User: The target is ribosome-binding factor A from Geobacter metallireducens: MYKRSDKVAEAIHELVSGLLVKGLKDPRIGFVTITGVKVSDDIRHATIYYTVMGSDEAKKSTLHGLNSSVGFIRKEVSKELRLRFAPELIFKYDESIEYGNRIDQLLKEIGSEEGGND

The starting nanobody, numbered sequentially, is: EVQLVESGGGLVQPGGSLRLSCAASGFTFDDYALSWVRQAPGKGLEWVSYISGEPGNTNYADSVKGRFTISRDNSKNTLYLQMNSLRAEDTASYYCARQSRKYVGFDVWGQGTLVTVSS

Computed backbone of the complex, before any changes:
Amino acid sequence: MYKRSDKVAEAIHELVSGLLVKGLKDPRIGFVTITGVKVSDDIRHATIYYTVMGSDEAKKSTLHGLNSSVGFIRKEVSKELRLRFAPELIFKYDESIEYGNRIDQLLKEIGSEEGGND
Amino acid sequence: EVQLVESGGGLVQPGGSLRLSCAASGFTFDDYALSWVRQAPGKGLEWVSYISGEPGNTNYADSVKGRFTISRDNSKNTLYLQMNSLRAEDTASYYCARQSRKYVGFDVWGQGTLVTVSS
């Protein structure tokens, strides 16, 4: 199951996660976690899936900050991966995760078995 | 060994203030985002606040926004939580947690420090 695009996706995931954890200059970026990266077969496009801890306002603010930072992130990707041309980067909220499900797993303490099933 | 050790908890009256500290060792502190997470007696974990490594992006749960301030001193490998205008519902064990760089979640936890807000 080896593909160059999959290898690039894995590298982008690690690099972007590191940039976010260390911190970007845009203060609108809150507590964001990268959940996955998909890279096109021709390595011209990368979709970076993410989730955000907190309110809907934090989610909206983070999206604006991420979009404003795309140019910087793309340069870092190109530099670190030694790509001839950096792929276009699109940040997309990970809709496969219900509100707080993955974040709740981060925070979950065993002890609740009602309704929501945890 | 990677460690986070909280301190500064105690008994305080409503409206009072406390400052929590979290001493980090065994890793490059400023490469990691950190959070405060709390657990009230008999309840689940509640995320409180987050700070990135540098330049220090911050975020807060709505329940503490305006009252709590997260900060860090990377030269001392220490994370802080300044808690003002404390309320009874802030009573909890407060944990320092390091965000994973590889997967969703926290990969290092402290043992917690107890804050009791009571008359």

Model: Every structure and binding outcome here is predicted, not measured.

User: Does binding get worse or better with D30I?

Model: Better, by prediction, so this candidate becomes the incumbent. In CDR1, Asp30 only grazes target Lys22, whereas isoleucine rests against it, plausibly suiting lysine's hydrocarbon stem. CDR2 also gains contacts with target Val21 and Lys25, though binder Ala33 lets go of Val21.

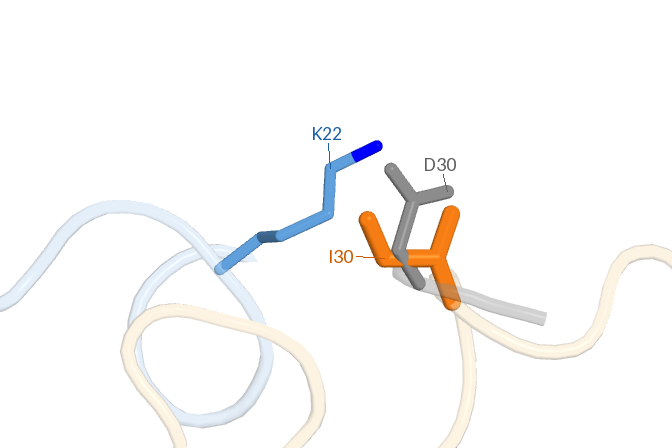
D30I beside target Lys22, with the old side chain gray, the new one orange and the target blue. Only one of the repeated predictions is pictured each time, with dashes for its possible hydrogen bonds; the text follows the consensus of the predictions, so the two can differ.

User: Which direction does binding move with G56S+Y103D?

Model: Upward in the model, and both changes carry forward. Unlike glycine, Ser56 in CDR2 hydrogen-bonds to the backbone of target Leu24. CDR3 position 103 has no lasting contact either way. The pose shifts, returning binder Ala33 to target Val21 and loosening binder Ile30, so neither change earns sole credit.

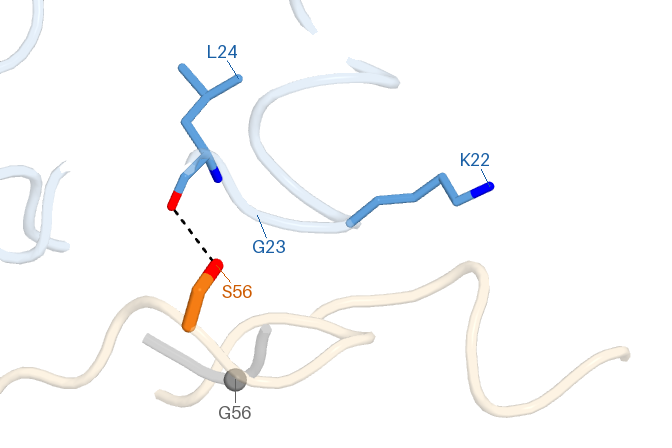
G56S beside target Lys22, Gly23 and Leu24.

User: Does A33L+N57H impair binding?

Model: Yes, predicted binding suffers badly. In the incumbent, CDR1's Ala33 sits against target Val21, and CDR2's Asn57 hydrogen-bonds to the target backbone at Leu24, Asp26 and Ile29. Larger side chains may crowd both spots, but the candidate has no reliable pose to check.

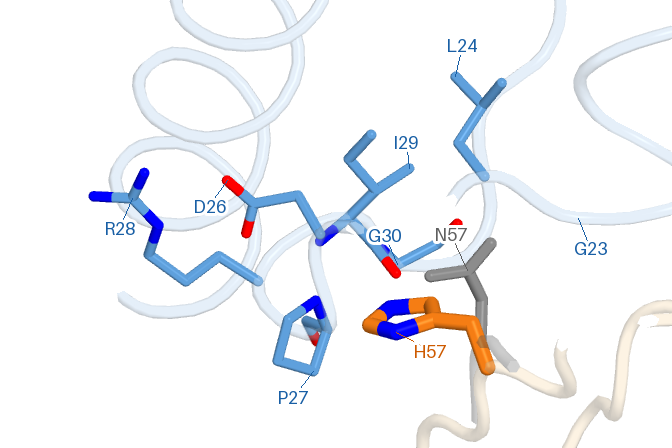
N57H overlaid on the incumbent's pose, near target Leu24, Asp26 and Ile29.

User: Is binding worse or better with K102E+F106V?

Model: Far worse, as computed. In the incumbent's CDR3, Lys102 merely brushes target His13, while Phe106 leans on target Phe31. Valine may be too short to replace that aromatic contact, but the candidate cannot be placed confidently, and the charge reversal could also matter.

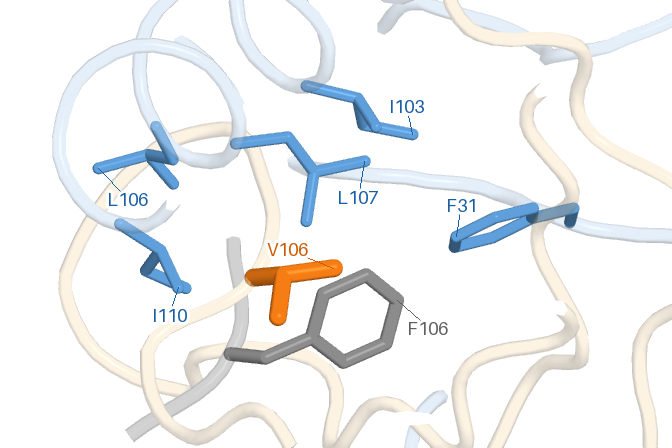
F106V near target Phe31, Leu106 and Ile110.

User: Which way does binding move with D31F+E54Y?

Model: Sharply downward in the prediction, with no dependable pose. The incumbent's Asp31 in CDR1 and Glu54 in CDR2 form salt bridges with target Lys22. Neutral aromatic rings cannot balance that positive charge, which may explain the drop.

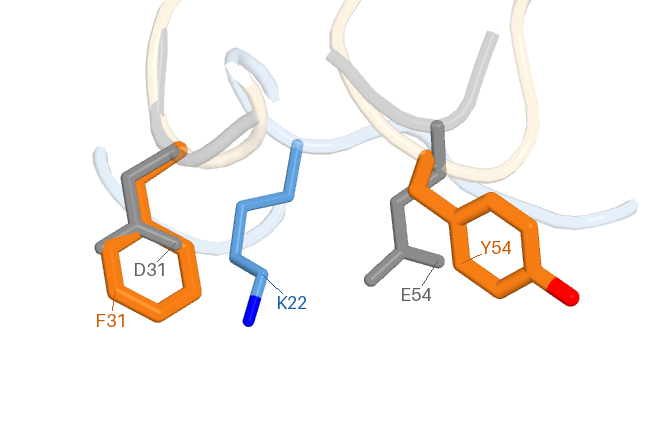
D31F+E54Y overlaid on the incumbent's pose, around target Lys22.

User: Does S56K+N57G+R101N weaken binding?

Model: Yes, expected binding is much weaker, and the pose is uncertain. Binder Ser56 and Asn57 hydrogen-bond to the target loop between Leu24 and Ile29, while CDR3's Arg101 lies against target Val21. The changes probably sacrifice loop bonds and packing together.

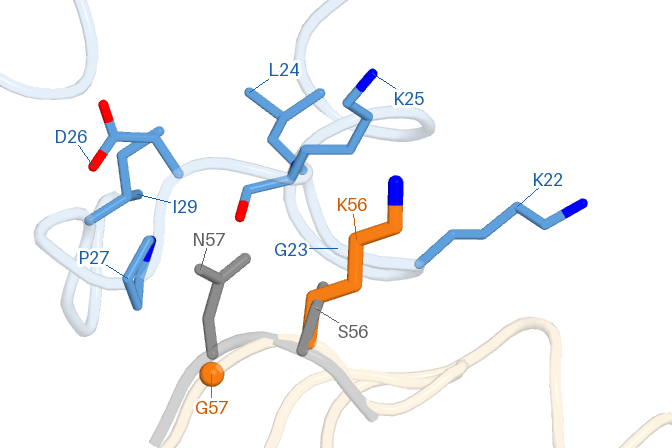
S56K+N57G overlaid on the incumbent's pose, near target Leu24, Asp26 and Ile29.

User: Does S52N make binding worse or better?

Model: Worse, according to the model. In CDR2, either residue only skims target Leu20 through Gly23, with asparagine also grazing Leu24. Binder Phe106 even gains contact with target Ile103, so the contacts don't explain the decline.

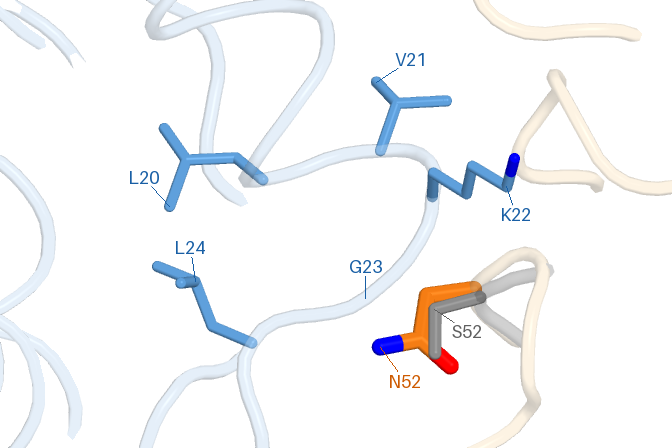
S52N beside target Leu20 through Leu24.

User: Where does binding go with S56N+F106S?

Model: Downward, by prediction. Binder Asn56 keeps the hydrogen bond to target Leu24 and adds packing there. Binder Ser106, however, abandons target Phe31, and binder Gln99 loses its bond to target Val32. Swapping an aromatic ring for a small polar group seems the likelier cause.

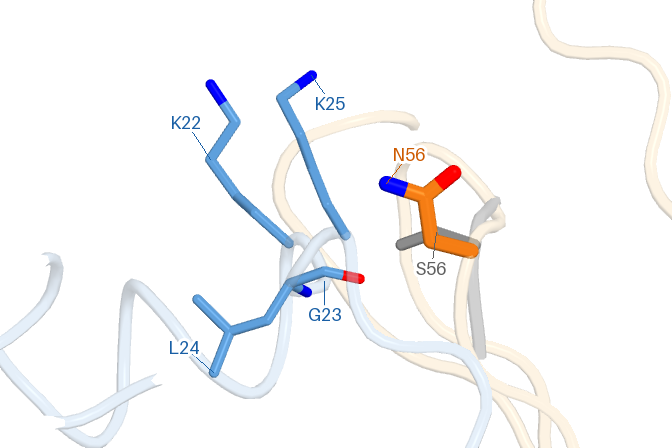
S56N beside target Lys22 through Lys25.

User: Does A33I+N57Y impair binding?

Model: Yes, severely in the model, which finds no convincing pose. Branched isoleucine may not fit where binder Ala33 meets target Val21, and tyrosine is probably too long to copy binder Asn57's bonds to the target backbone. Either could be responsible.

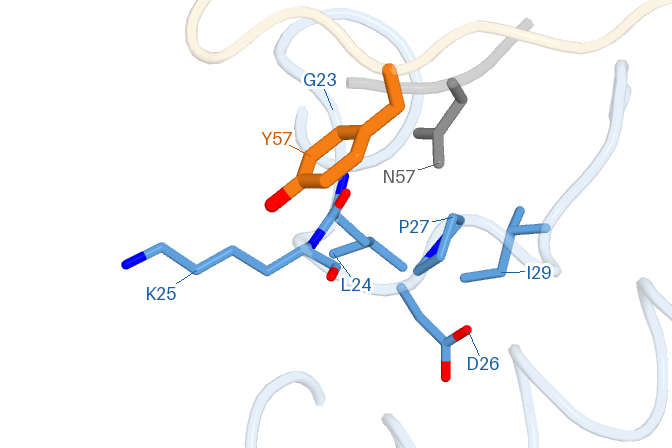
N57Y near target Leu24, Asp26, Pro27 and Ile29.

User: Is binding worse or better with Q99R?

Model: Worse, as predicted. Like glutamine, arginine at this CDR3 position contacts target Val21 and Phe31 and hydrogen-bonds to Val32's backbone. The contacts offer no explanation, though placing a charge among hydrophobic residues could be costly.

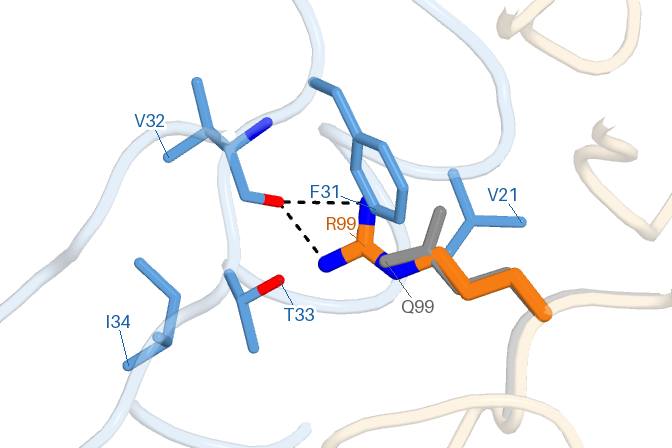
Q99R among target Val21, Phe31 and Val32.

User: Which direction does binding move with I30R+S52N+N57S?

Model: Upward in the prediction, making this the incumbent. Binder Arg30, like isoleucine, only grazes target Lys22. Binder Asn52 now nestles against target Gly23. Binder Ser57 keeps the bond to target Ile29 but trades those to Leu24 and Asp26 for bonding and packing at Pro27. Binder Asn59 adds a bond to target Phe31's backbone. Since S52N alone fares worse, the smaller Ser57 may make room for it, though no candidate isolates that pairing.

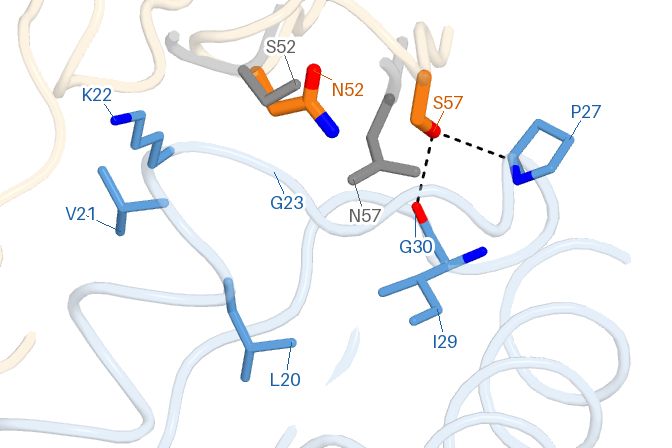
S52N+N57S near target Gly23, Pro27 and Ile29.

User: Does A33V+Y50V+N59S hurt binding?

Model: Yes, computed binding falls steeply, leaving no trustworthy pose. The incumbent's Tyr50 and Asn59 in CDR2 cover target Gly30 and Phe31, which shorter residues may not reach. Valine could also disrupt binder Ala33's close backbone bond with target Val21.

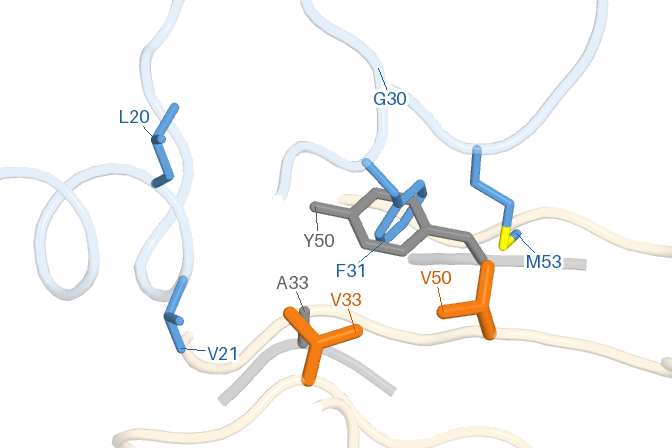
A33V+Y50V near target Val21, Gly30 and Phe31.

User: Does binding get worse or better with G53S+S56A+V104L?

Model: Much worse in the model, with the placement unresolved. CDR2's Gly53 bonds backbone to backbone with target Val21 and Lys22, where a side chain might intrude. Alanine lacks binder Ser56's hydroxyl for target Leu24, and leucine may overfill the space CDR3's Val104 occupies against target Thr33 and Leu106.

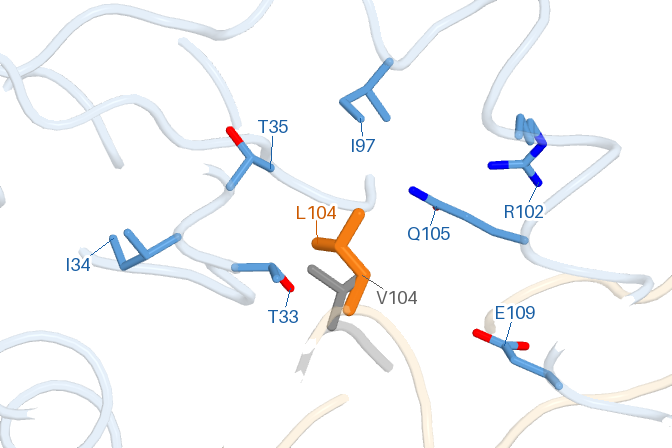
V104L near target Thr33, Ile34 and Thr35.

User: Which way does binding move with Y32A+R101K?

Model: Predicted binding stays about flat, so the incumbent remains. CDR1 position 32 hardly touches target Val21 with either residue. Binder Lys101, long and positive like arginine, preserves the packing on target Gly18 and Val21. It adds a backbone bond to target Ser17, while binder Ala33 loses its bond to Val21.

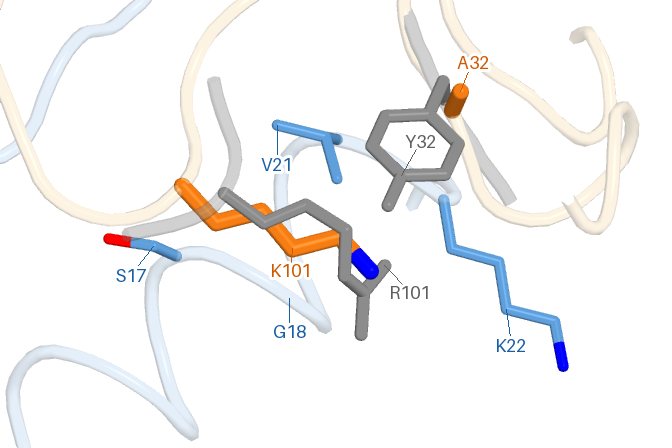
Y32A+R101K near target Ser17, Gly18 and Val21.

User: Does D103N impair binding?

Model: No, modelled binding is essentially intact, though the change isn't kept. Binder Asp103 has no stable partner, and asparagine only brushes target Thr33. The pose shifts, with framework Leu45 reaching target Asp104 as binder Val104 leaves target Leu106, perhaps an even trade.

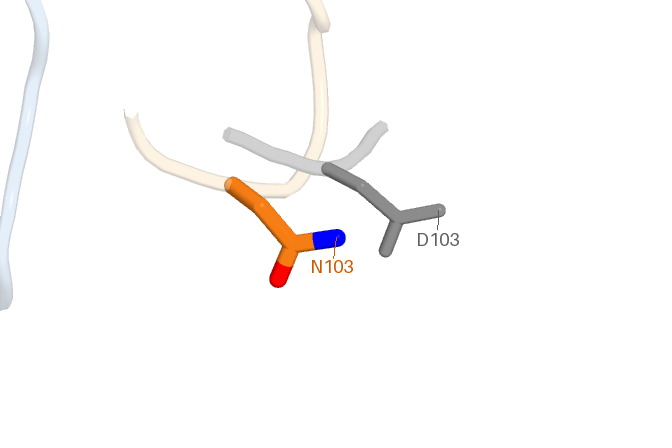
D103N, with no target residue close enough to draw.

User: Is binding worse or better with Y32V+S35K+S100D?

Model: Far worse, by prediction, and no clear pose emerges. The incumbent's Tyr32 and Ser100 graze target Val21, and its Ser35 grazes target Phe31. Such faint contacts explain little, but the new charges in CDR1 and CDR3 may sit poorly beside this hydrophobic surface.

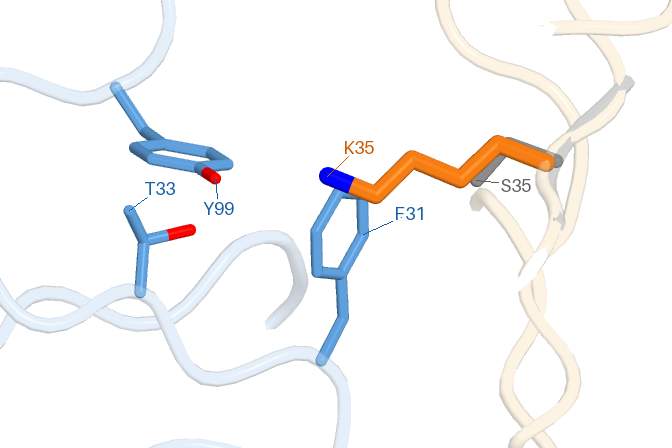
S35K overlaid on the incumbent's pose, near target Phe31, Thr33 and Tyr99.

User: Which direction does binding move with K102R?

Model: Nowhere much in the model, so the incumbent stays. Both positive side chains only skim target His13 and Glu14, suggesting that this CDR3 position is peripheral.

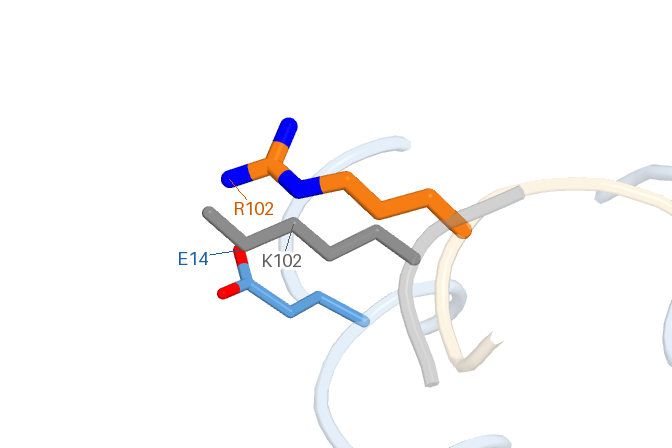
K102R near target Glu14.

User: Which design is best overall?

Model: The incumbent, carrying D30R+S52N+G56S+N57S+Y103D relative to the start. It has a confidently modelled interface and is predicted to bind far better than the starting nanobody: EVQLVESGGGLVQPGGSLRLSCAASGFTFRDYALSWVRQAPGKGLEWVSYINGEPSSTNYADSVKGRFTISRDNSKNTLYLQMNSLRAEDTASYYCARQSRKDVGFDVWGQGTLVTVSS

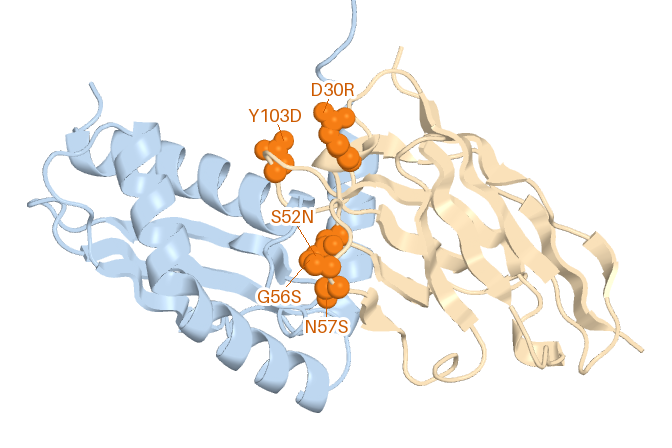
The final complex, with the target pale blue, the binder pale orange and the changed side chains as orange spheres.

User: What does this target want from a binder?

Model: The predictions favor compact polar residues in CDR2: Ser56, Ser57 and Asn59 hydrogen-bond to the target backbone between Leu24 and Phe31, with Asn52 against target Gly23. They favor small Ala33 and Gly53 for backbone pairing around target Val21, and acidic Asp31 opposite target Lys22.

Target Phe31 appears to want aromatic neighbors, supplied by binder Trp47, Tyr50 and Phe106, with neutral Gln99 alongside. Binder Val104, Leu45 and Trp109 extend the hydrophobic cover to the target helix at Leu106, Leu107 and Ile110. Binder position 101 accepts long arginine or lysine, while 102 and 103 tolerate conservative swaps.

The predictions disfavor arginine at binder position 99 and S52N on its own. Less certainly, since these changes come in combinations, they argue against bulk at binder positions 33 and 57, shrinking Tyr50 or Phe106, removing the acids near target Lys22, and adding charge at binder positions 35 or 100.